Designing a minibinder against ribosome-binding factor A

The target was ribosome-binding factor A from an unclassified member of the Elusimicrobiota, a bacterial protein that helps the small ribosomal subunit mature. Its site combined a strand available for backbone pairing, the helix and loop preceding that strand, and a neighboring surface reaching toward a later helix.

The target sequence: MSELRAVRISDILRKKIFEIFTRYLRDDMGFTTITEIKLTPDMRCATVFYSVLGTEEDKKKTSKVLYEARPFINSQIGRTLHIKFPPVVRFEYDDTPERATKVLELLNQIEEEKLEHTPELPEEPRRNKKRSKKSKK

The starting binder, 70 residues long: GREARVFKFIFEMRLKSGKVVRLEAVKRSRLSDEEAEREARRKFGEYAREIARYLGVDPEDVEYRVRLIR

The predicted pose of the binder on its target:
């Protein structure tokens, strides 16, 4: 089971969910952004964190739309994702901008400390090819 | 006109550190393109300030863009 596969599946889900929002949902929604998608380790469940810009009424309206559309959204994902076991999607509201910045901050931290498996590079990255984990040296 | 449409926006915010925060957002409404862009710029401007405060960056030092996709 690979982190690269989880990242790829998350990226595909993000694109498909926005496509579903634009093509198939007919109810009014507030300004909605997806801030993060977390997959379970077995990749059978995906939690889609979203935020709504605007009033509490916009948030409640959007939350209701997503909750009611979830079976349809999961059906569309199953038809569109050509994999044997597409994840089941659920939505969770994200009420801070923290997740919007999280990936960039994590990458900076890893770069500064060296990847768990990486300072193969003497000059910053000499052994460096980007190997993925732990510096084997 | 008066039928609701879905608008898709790309929001990008450049931080002093050189990092870029990028989000996609959608809204279904009956606004014209011009009205939707104006509302989006206002709401994402508020959001950019919120992000800046969360990160400890002076909101006045933030640059951001909002672009309608279509």

All structures and outcomes here were computed, and experiments might show something different.

At the start, the binder's second strand lay against target Thr32 and Thr33, while its helix ran across target Phe31, Leu53 and Pro97. Each variant carried one or two swaps in the binder and was compared with the reference, meaning the best design up to that point.

1. E50F, in the binder's helix, was predicted to bind worse. Glu50 had rested against target Pro97, and with phenylalanine there was no reliable placement of the binder. Aromatic rings often stack well on proline, but this position may prefer a flexible, polar side chain.

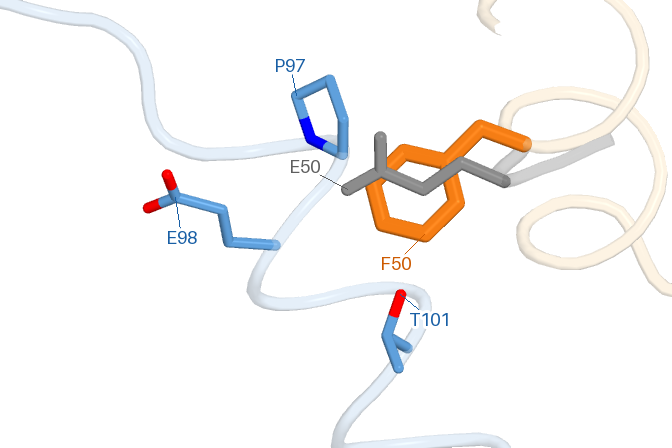
E50F is shown with the old side chain in gray, the new one in orange, and target Pro97, Glu98 and Thr101 in blue. Dashes in these pictures mark polar contacts in a single prediction; the text goes by what most predictions agree on, which may be fewer bonds.

2. V26Q and R28E, both in the second strand, ranked worse. Binder Val26 had nestled against target Phe18 and Phe21 while pairing its backbone with Thr32, and binder Arg28 had grazed the target loop around Asp27. The variant's binding mode was uncertain. A polar amide against aromatic rings, or an acid beside an acidic loop, could each have been responsible.

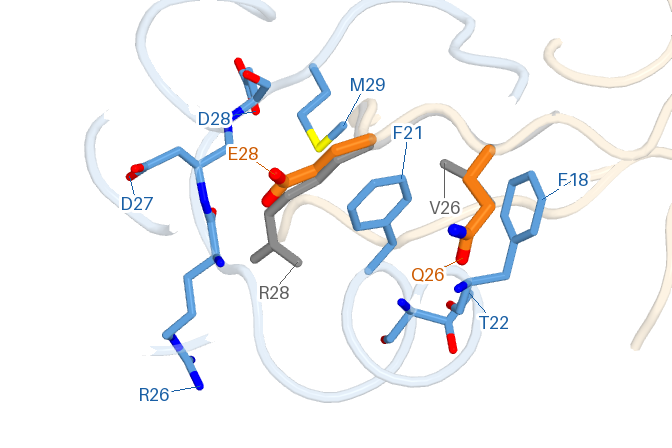
V26Q and R28E appear with target Phe18, Phe21 and the loop around Asp27.

3. With V21I in the second strand and K43E in the helix, predicted binding improved. Binder Ile21 reached target Leu104, which the shorter valine had only brushed. Binder Glu43 stayed against target Phe31 and Leu53 but gave up lysine's salt bridge to Asp58. Elsewhere, binder Arg28 gained a backbone hydrogen bond with target Met29, and binder Lys19 left target Asn108. Neither swap could be credited alone, and both entered the reference.

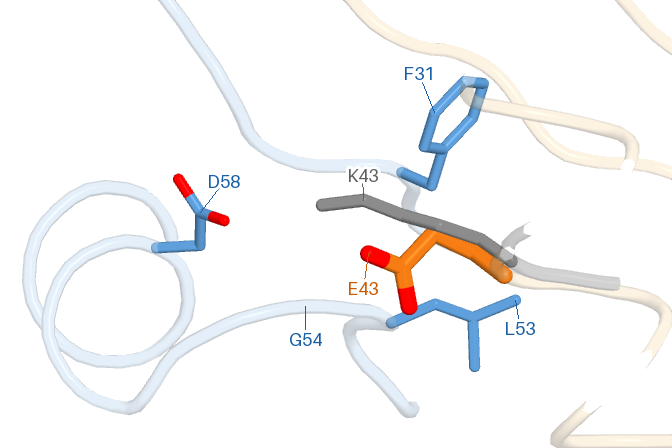
K43E is shown among target Phe31, Leu53, Gly54 and Asp58.

4. S29G in the second strand and A36S in the helix ranked better, and both were carried forward. Before and after, binder position 29 only skimmed target Asp28, and position 36 only skimmed target Phe31. The contacts did not explain the gain.

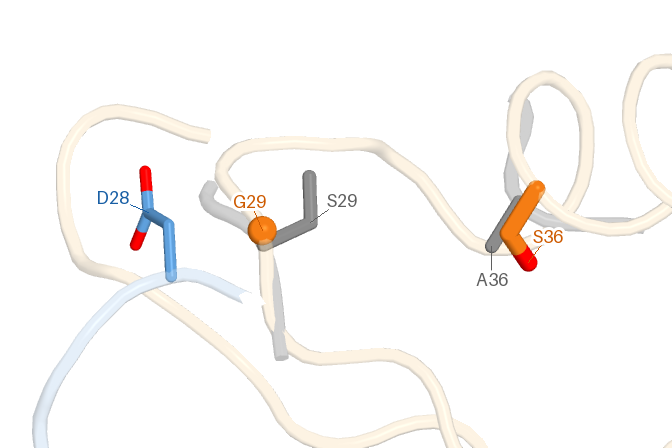
A36S and S29G are drawn with target Asp28.

5. E50R left predicted binding about unchanged. The binder's helix traded glutamate's contact with target Pro97 for an arginine salt bridge to target Asp95. Either charge seemed acceptable here, and the reference kept Glu50.

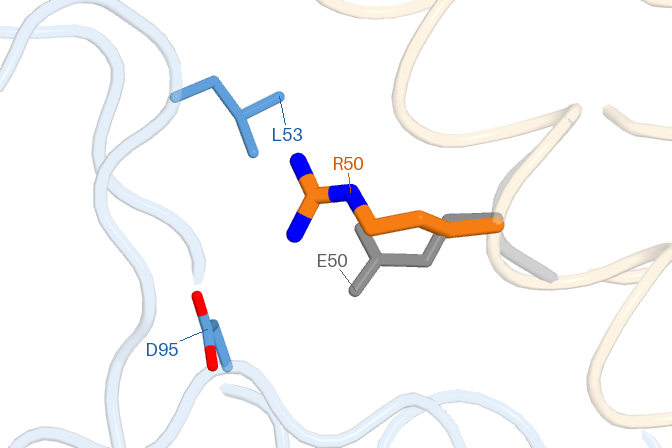
E50R appears with target Leu53 and Asp95.

6. F44H, in the helix, was predicted to bind far worse. Binder Phe44 had leaned on target Leu53, and the histidine variant could not be placed with confidence. Histidine is also a flat ring, but smaller and more polar, which suggested that hydrophobic bulk mattered here.

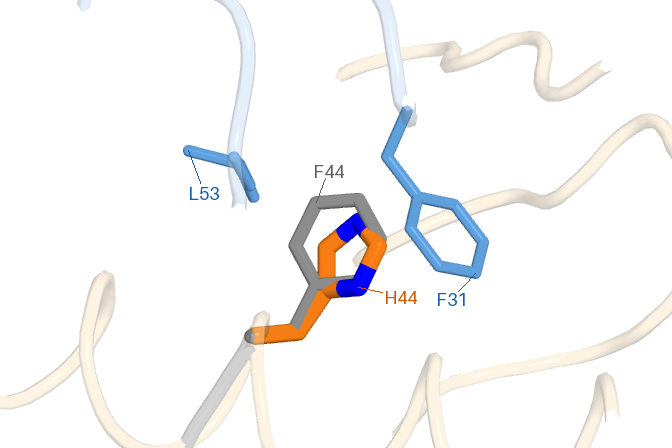
F44H is shown beside target Phe31 and Leu53.

7. K19S and R28E, at opposite ends of the second strand, were expected to hurt badly. Binder Lys19 had lain against target Leu104. Binder Arg28 by now lay along target Arg26, Asp27 and Asp28, with hydrogen bonds to the backbone of Leu25 and Met29. No dependable complex emerged. Repulsion from the aspartates would fit both variants containing R28E, although that swap was never tried alone.

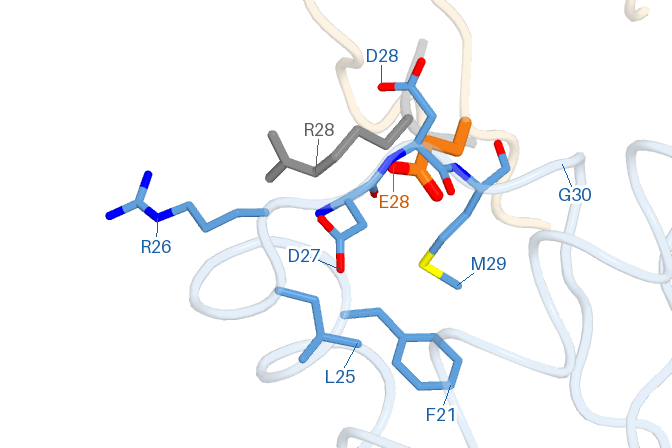
R28E is drawn with target Phe21 and the loop from Leu25 to Gly30.

8. E43F, in the helix, ranked about the same and was not kept. Binder Glu43 had touched target Phe31 and Leu53 and hydrogen-bonded to the backbone of Gly54. Phenylalanine lay against all three without that bond, so added nonpolar contact may have offset the loss.

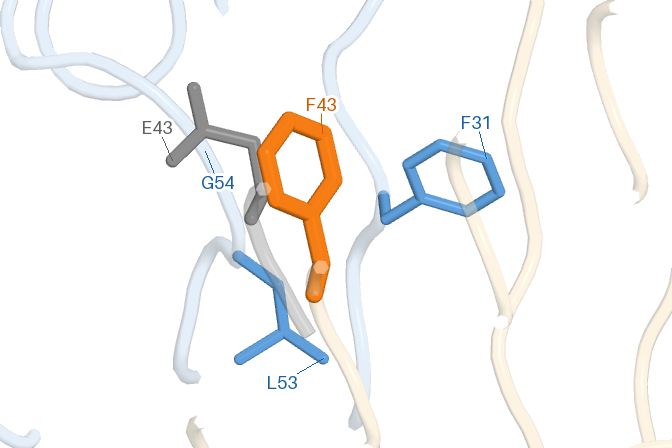
E43F appears with target Phe31, Leu53 and Gly54.

9. E24L in the second strand, together with F44H, sharply reduced predicted binding. Binder Glu24 had contacted target Phe18 and made a backbone hydrogen bond to Thr33, while binder Phe44 had met target Leu53. The variant had no trustworthy bound arrangement. Since F44H alone had done similar damage, this said little about leucine at position 24.

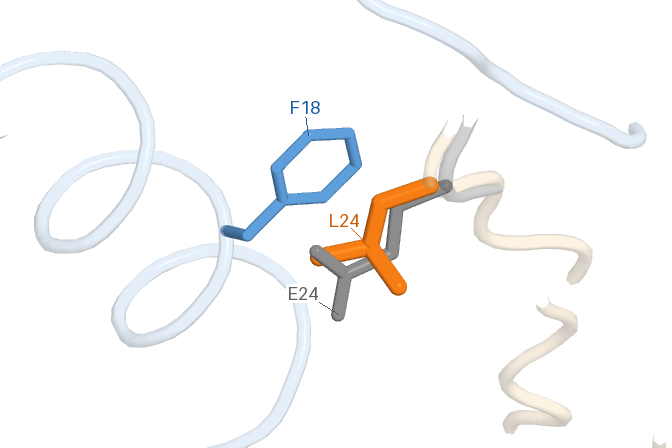
E24L is shown next to target Phe18.

10. E24F and F44R ranked far worse. The binder adopted a different pose, in which its Phe24 met target Phe18, Phe21, Thr22 and Met29 and paired with the backbone of Thr32. Binder Arg44, however, found no lasting partner in place of target Leu53. One well-surrounded ring apparently could not make up for the altered pose and the loss of Phe44.

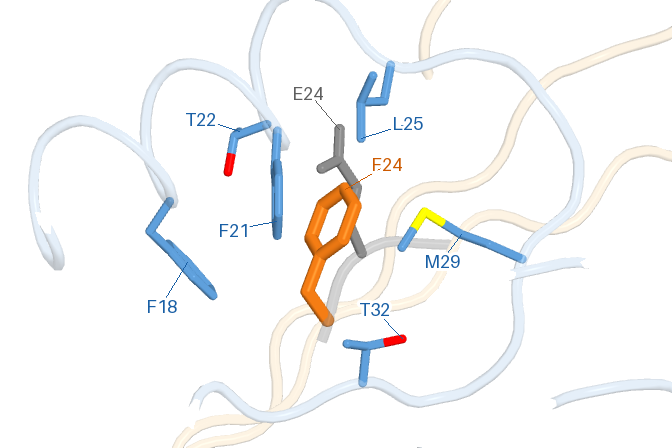
E24F is drawn among target Phe18, Phe21, Thr22, Met29 and Thr32.

11. A4L, in the binder's opening loop, was predicted to bind far better. Alanine had scarcely reached target Asp28, whereas leucine settled against both Asp27 and Asp28. Binder Arg28 also gained contact with target Leu25 and hydrogen bonds to the backbone of Phe21 and Asp27. Even charged residues offer carbon surface, and leucine may have used it to steady the target loop around the arginine. This variant became the reference.

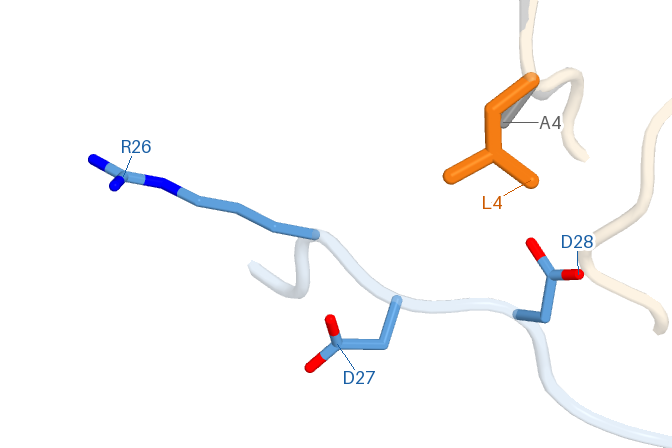
A4L appears with target Arg26, Asp27 and Asp28.

12. E39L, in the helix, made little difference to predicted binding. Both side chains rested on target Phe31. The pose shifted, bringing binder Val20 against target Leu107 and letting binder Lys27 hydrogen-bond to the backbone of target Met29. These additions brought no net benefit, and Glu39 stayed.

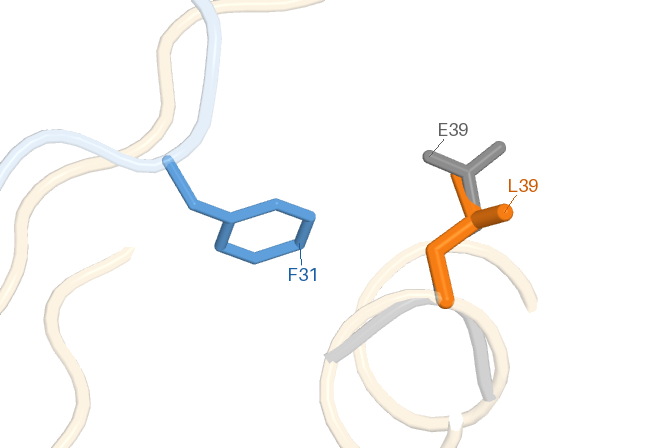
E39L is shown beside target Phe31.

13. E3P, in the opening loop, ranked level with the reference and was set aside. Although the pose moved, neither glutamate nor proline held a persistent contact with the target, consistent with a tolerant position.

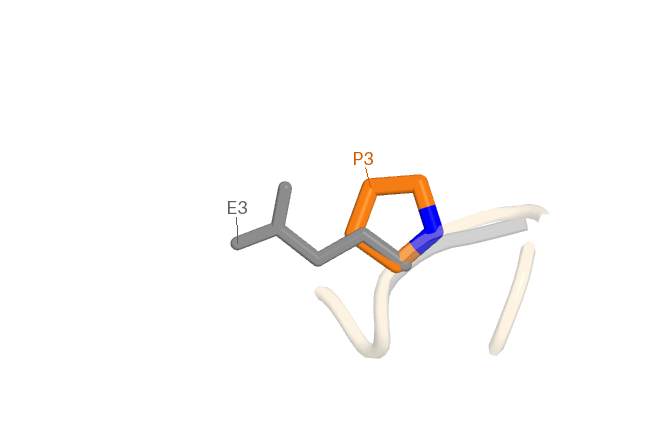
E3P is shown with no target residue close enough to draw.

14. V6A, in the first strand, was expected to help and joined the reference. Alanine preserved valine's contact with target Thr22, while the pose adjusted and binder Arg28 gained a hydrogen bond to that threonine's backbone. The smaller side chain may have let the binder sit more snugly against the target helix.

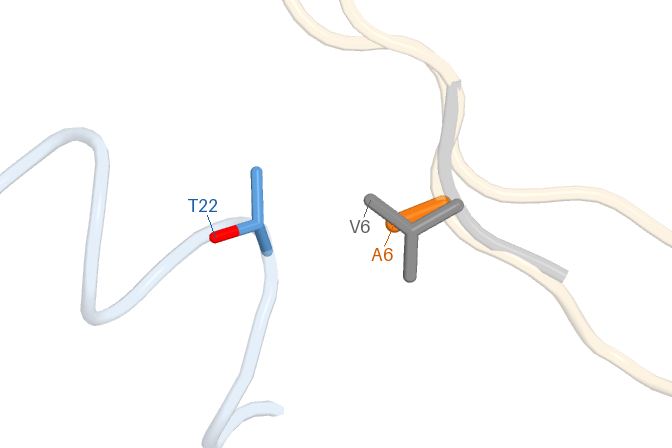
V6A is drawn with target Thr22.

15. L4P in the loop and E43V in the helix left predicted binding essentially unchanged. Like leucine in the reference, proline contacted target Arg26, Asp27 and Asp28. Valine retained target Phe31 and Leu53 but lost the hydrogen bond to Gly54. In the shifted pose, binder Glu3 and Arg30 formed salt bridges with target Arg26 and Asp28, respectively. Gains and losses may have balanced, and neither swap was kept.

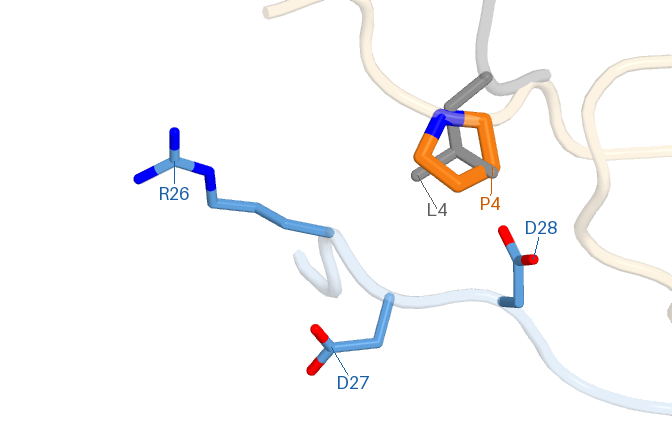
L4P appears alongside target Arg26, Asp27 and Asp28.

16. F9I and R14Y, both in the first strand, ranked worse. Binder Ile9 still touched target Phe31, and position 14 had no stable target contact before or after. As the pose shifted, binder Phe44 reached target Phe31, but binder Val26 lost target Thr22. Removing an aromatic partner for Phe31 was a plausible cause, though the two swaps could not be separated.

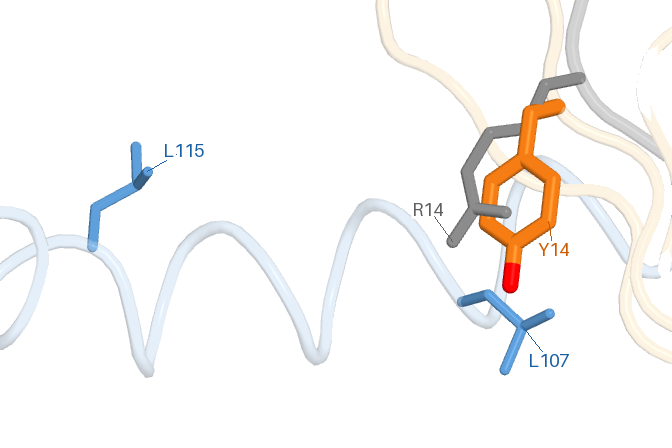
R14Y is shown with target Leu107 and Leu115.

17. A40D in the helix and E63H in the third strand were predicted to bind far worse. Binder Ala40 had sat against target Phe31, while binder Glu63 had no regular partner on the target. The variant's position could not be established. Forcing a charge against the aromatic ring seemed the likelier problem, but an effect of E63H remained possible.

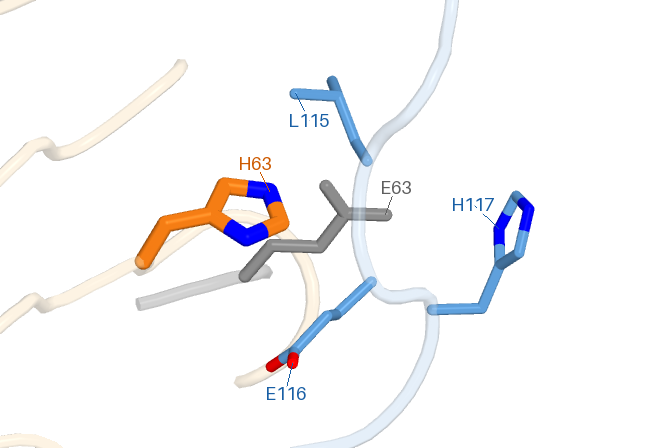
E63H is drawn with target Leu115, Glu116 and His117.

18. Y54L, in the helix, reduced predicted binding. Tyrosine had spanned target Pro97, Glu98 and Thr101, and leucine maintained none of those contacts. The pose shifted, and neighboring binder Leu55 also lost target Thr101. The ring's reach and broad face probably helped hold this end of the helix down.

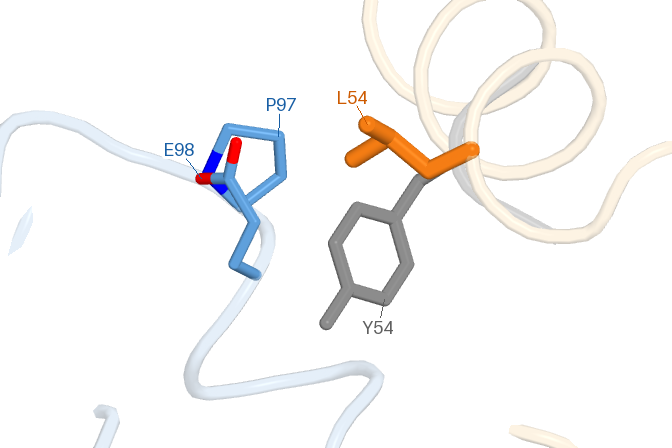
Y54L appears with target Pro97 and Glu98.

19. F44L was expected to hurt. Leucine still met target Leu53, but the pose moved and binder Glu50 lost target Pro97. The penalty was milder than histidine's had been against an earlier reference, suggesting that hydrophobicity supplied part of what this position needed, with phenylalanine's size and shape adding more.

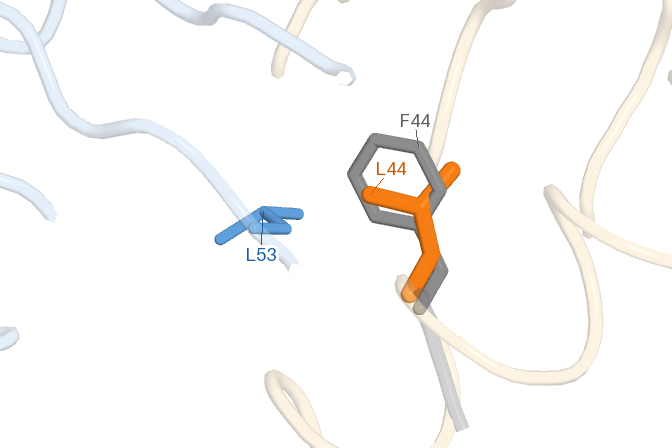
F44L is shown beside target Leu53.

The best design overall was variant 14, which carried A4L, V6A, V21I, S29G, A36S and K43E. It ranked far better than the start, and its interface was predicted with confidence.

Its sequence: GRELRAFKFIFEMRLKSGKVIRLEAVKRGRLSDEESEREARREFGEYAREIARYLGVDPEDVEYRVRLIR

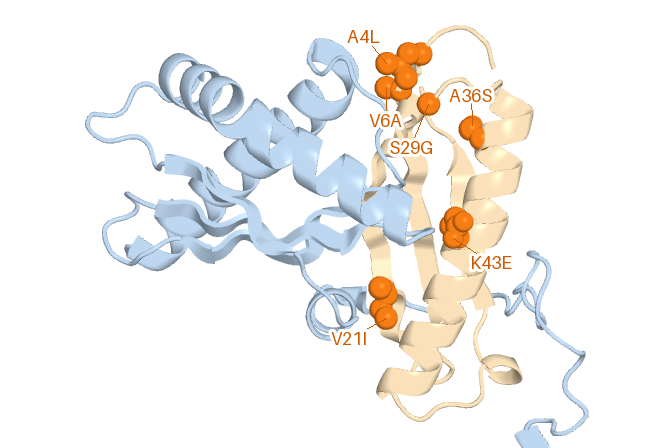
The whole final complex is shown with the target in pale blue, the binder in pale orange, and side chains that differ from the start as orange spheres.

So what did this target want from a binder? The predictions favored a strand paired with target Thr32 and Thr33, with hydrophobic binder Val26 against target Phe18 and Phe21. Nearby, they favored binder Arg28 hydrogen-bonding to the backbone of the target's helix and acidic loop. Leucine at binder position 4 and a small alanine at position 6 each extended that network, and they were the only swaps that improved the ranking on their own.

Along the binder's helix, the predictions favored a large hydrophobic ring at position 44 against target Leu53, and tyrosine at position 54 across target Pro97, Glu98 and Thr101. Support for aromatic Phe9 and small Ala40 around target Phe31, and for Ile21 against target Leu104, was less direct, since these binder positions, like 26 and 28, changed only in pairs. Binder positions 3, 39 and 43 were more tolerant.

The changes to avoid, by these predictions, were polar or smaller residues at binder position 44, leucine at 54, phenylalanine at 50, and probably acids at 28 or 40. New salt bridges or extra contacts did not by themselves ensure better predicted binding.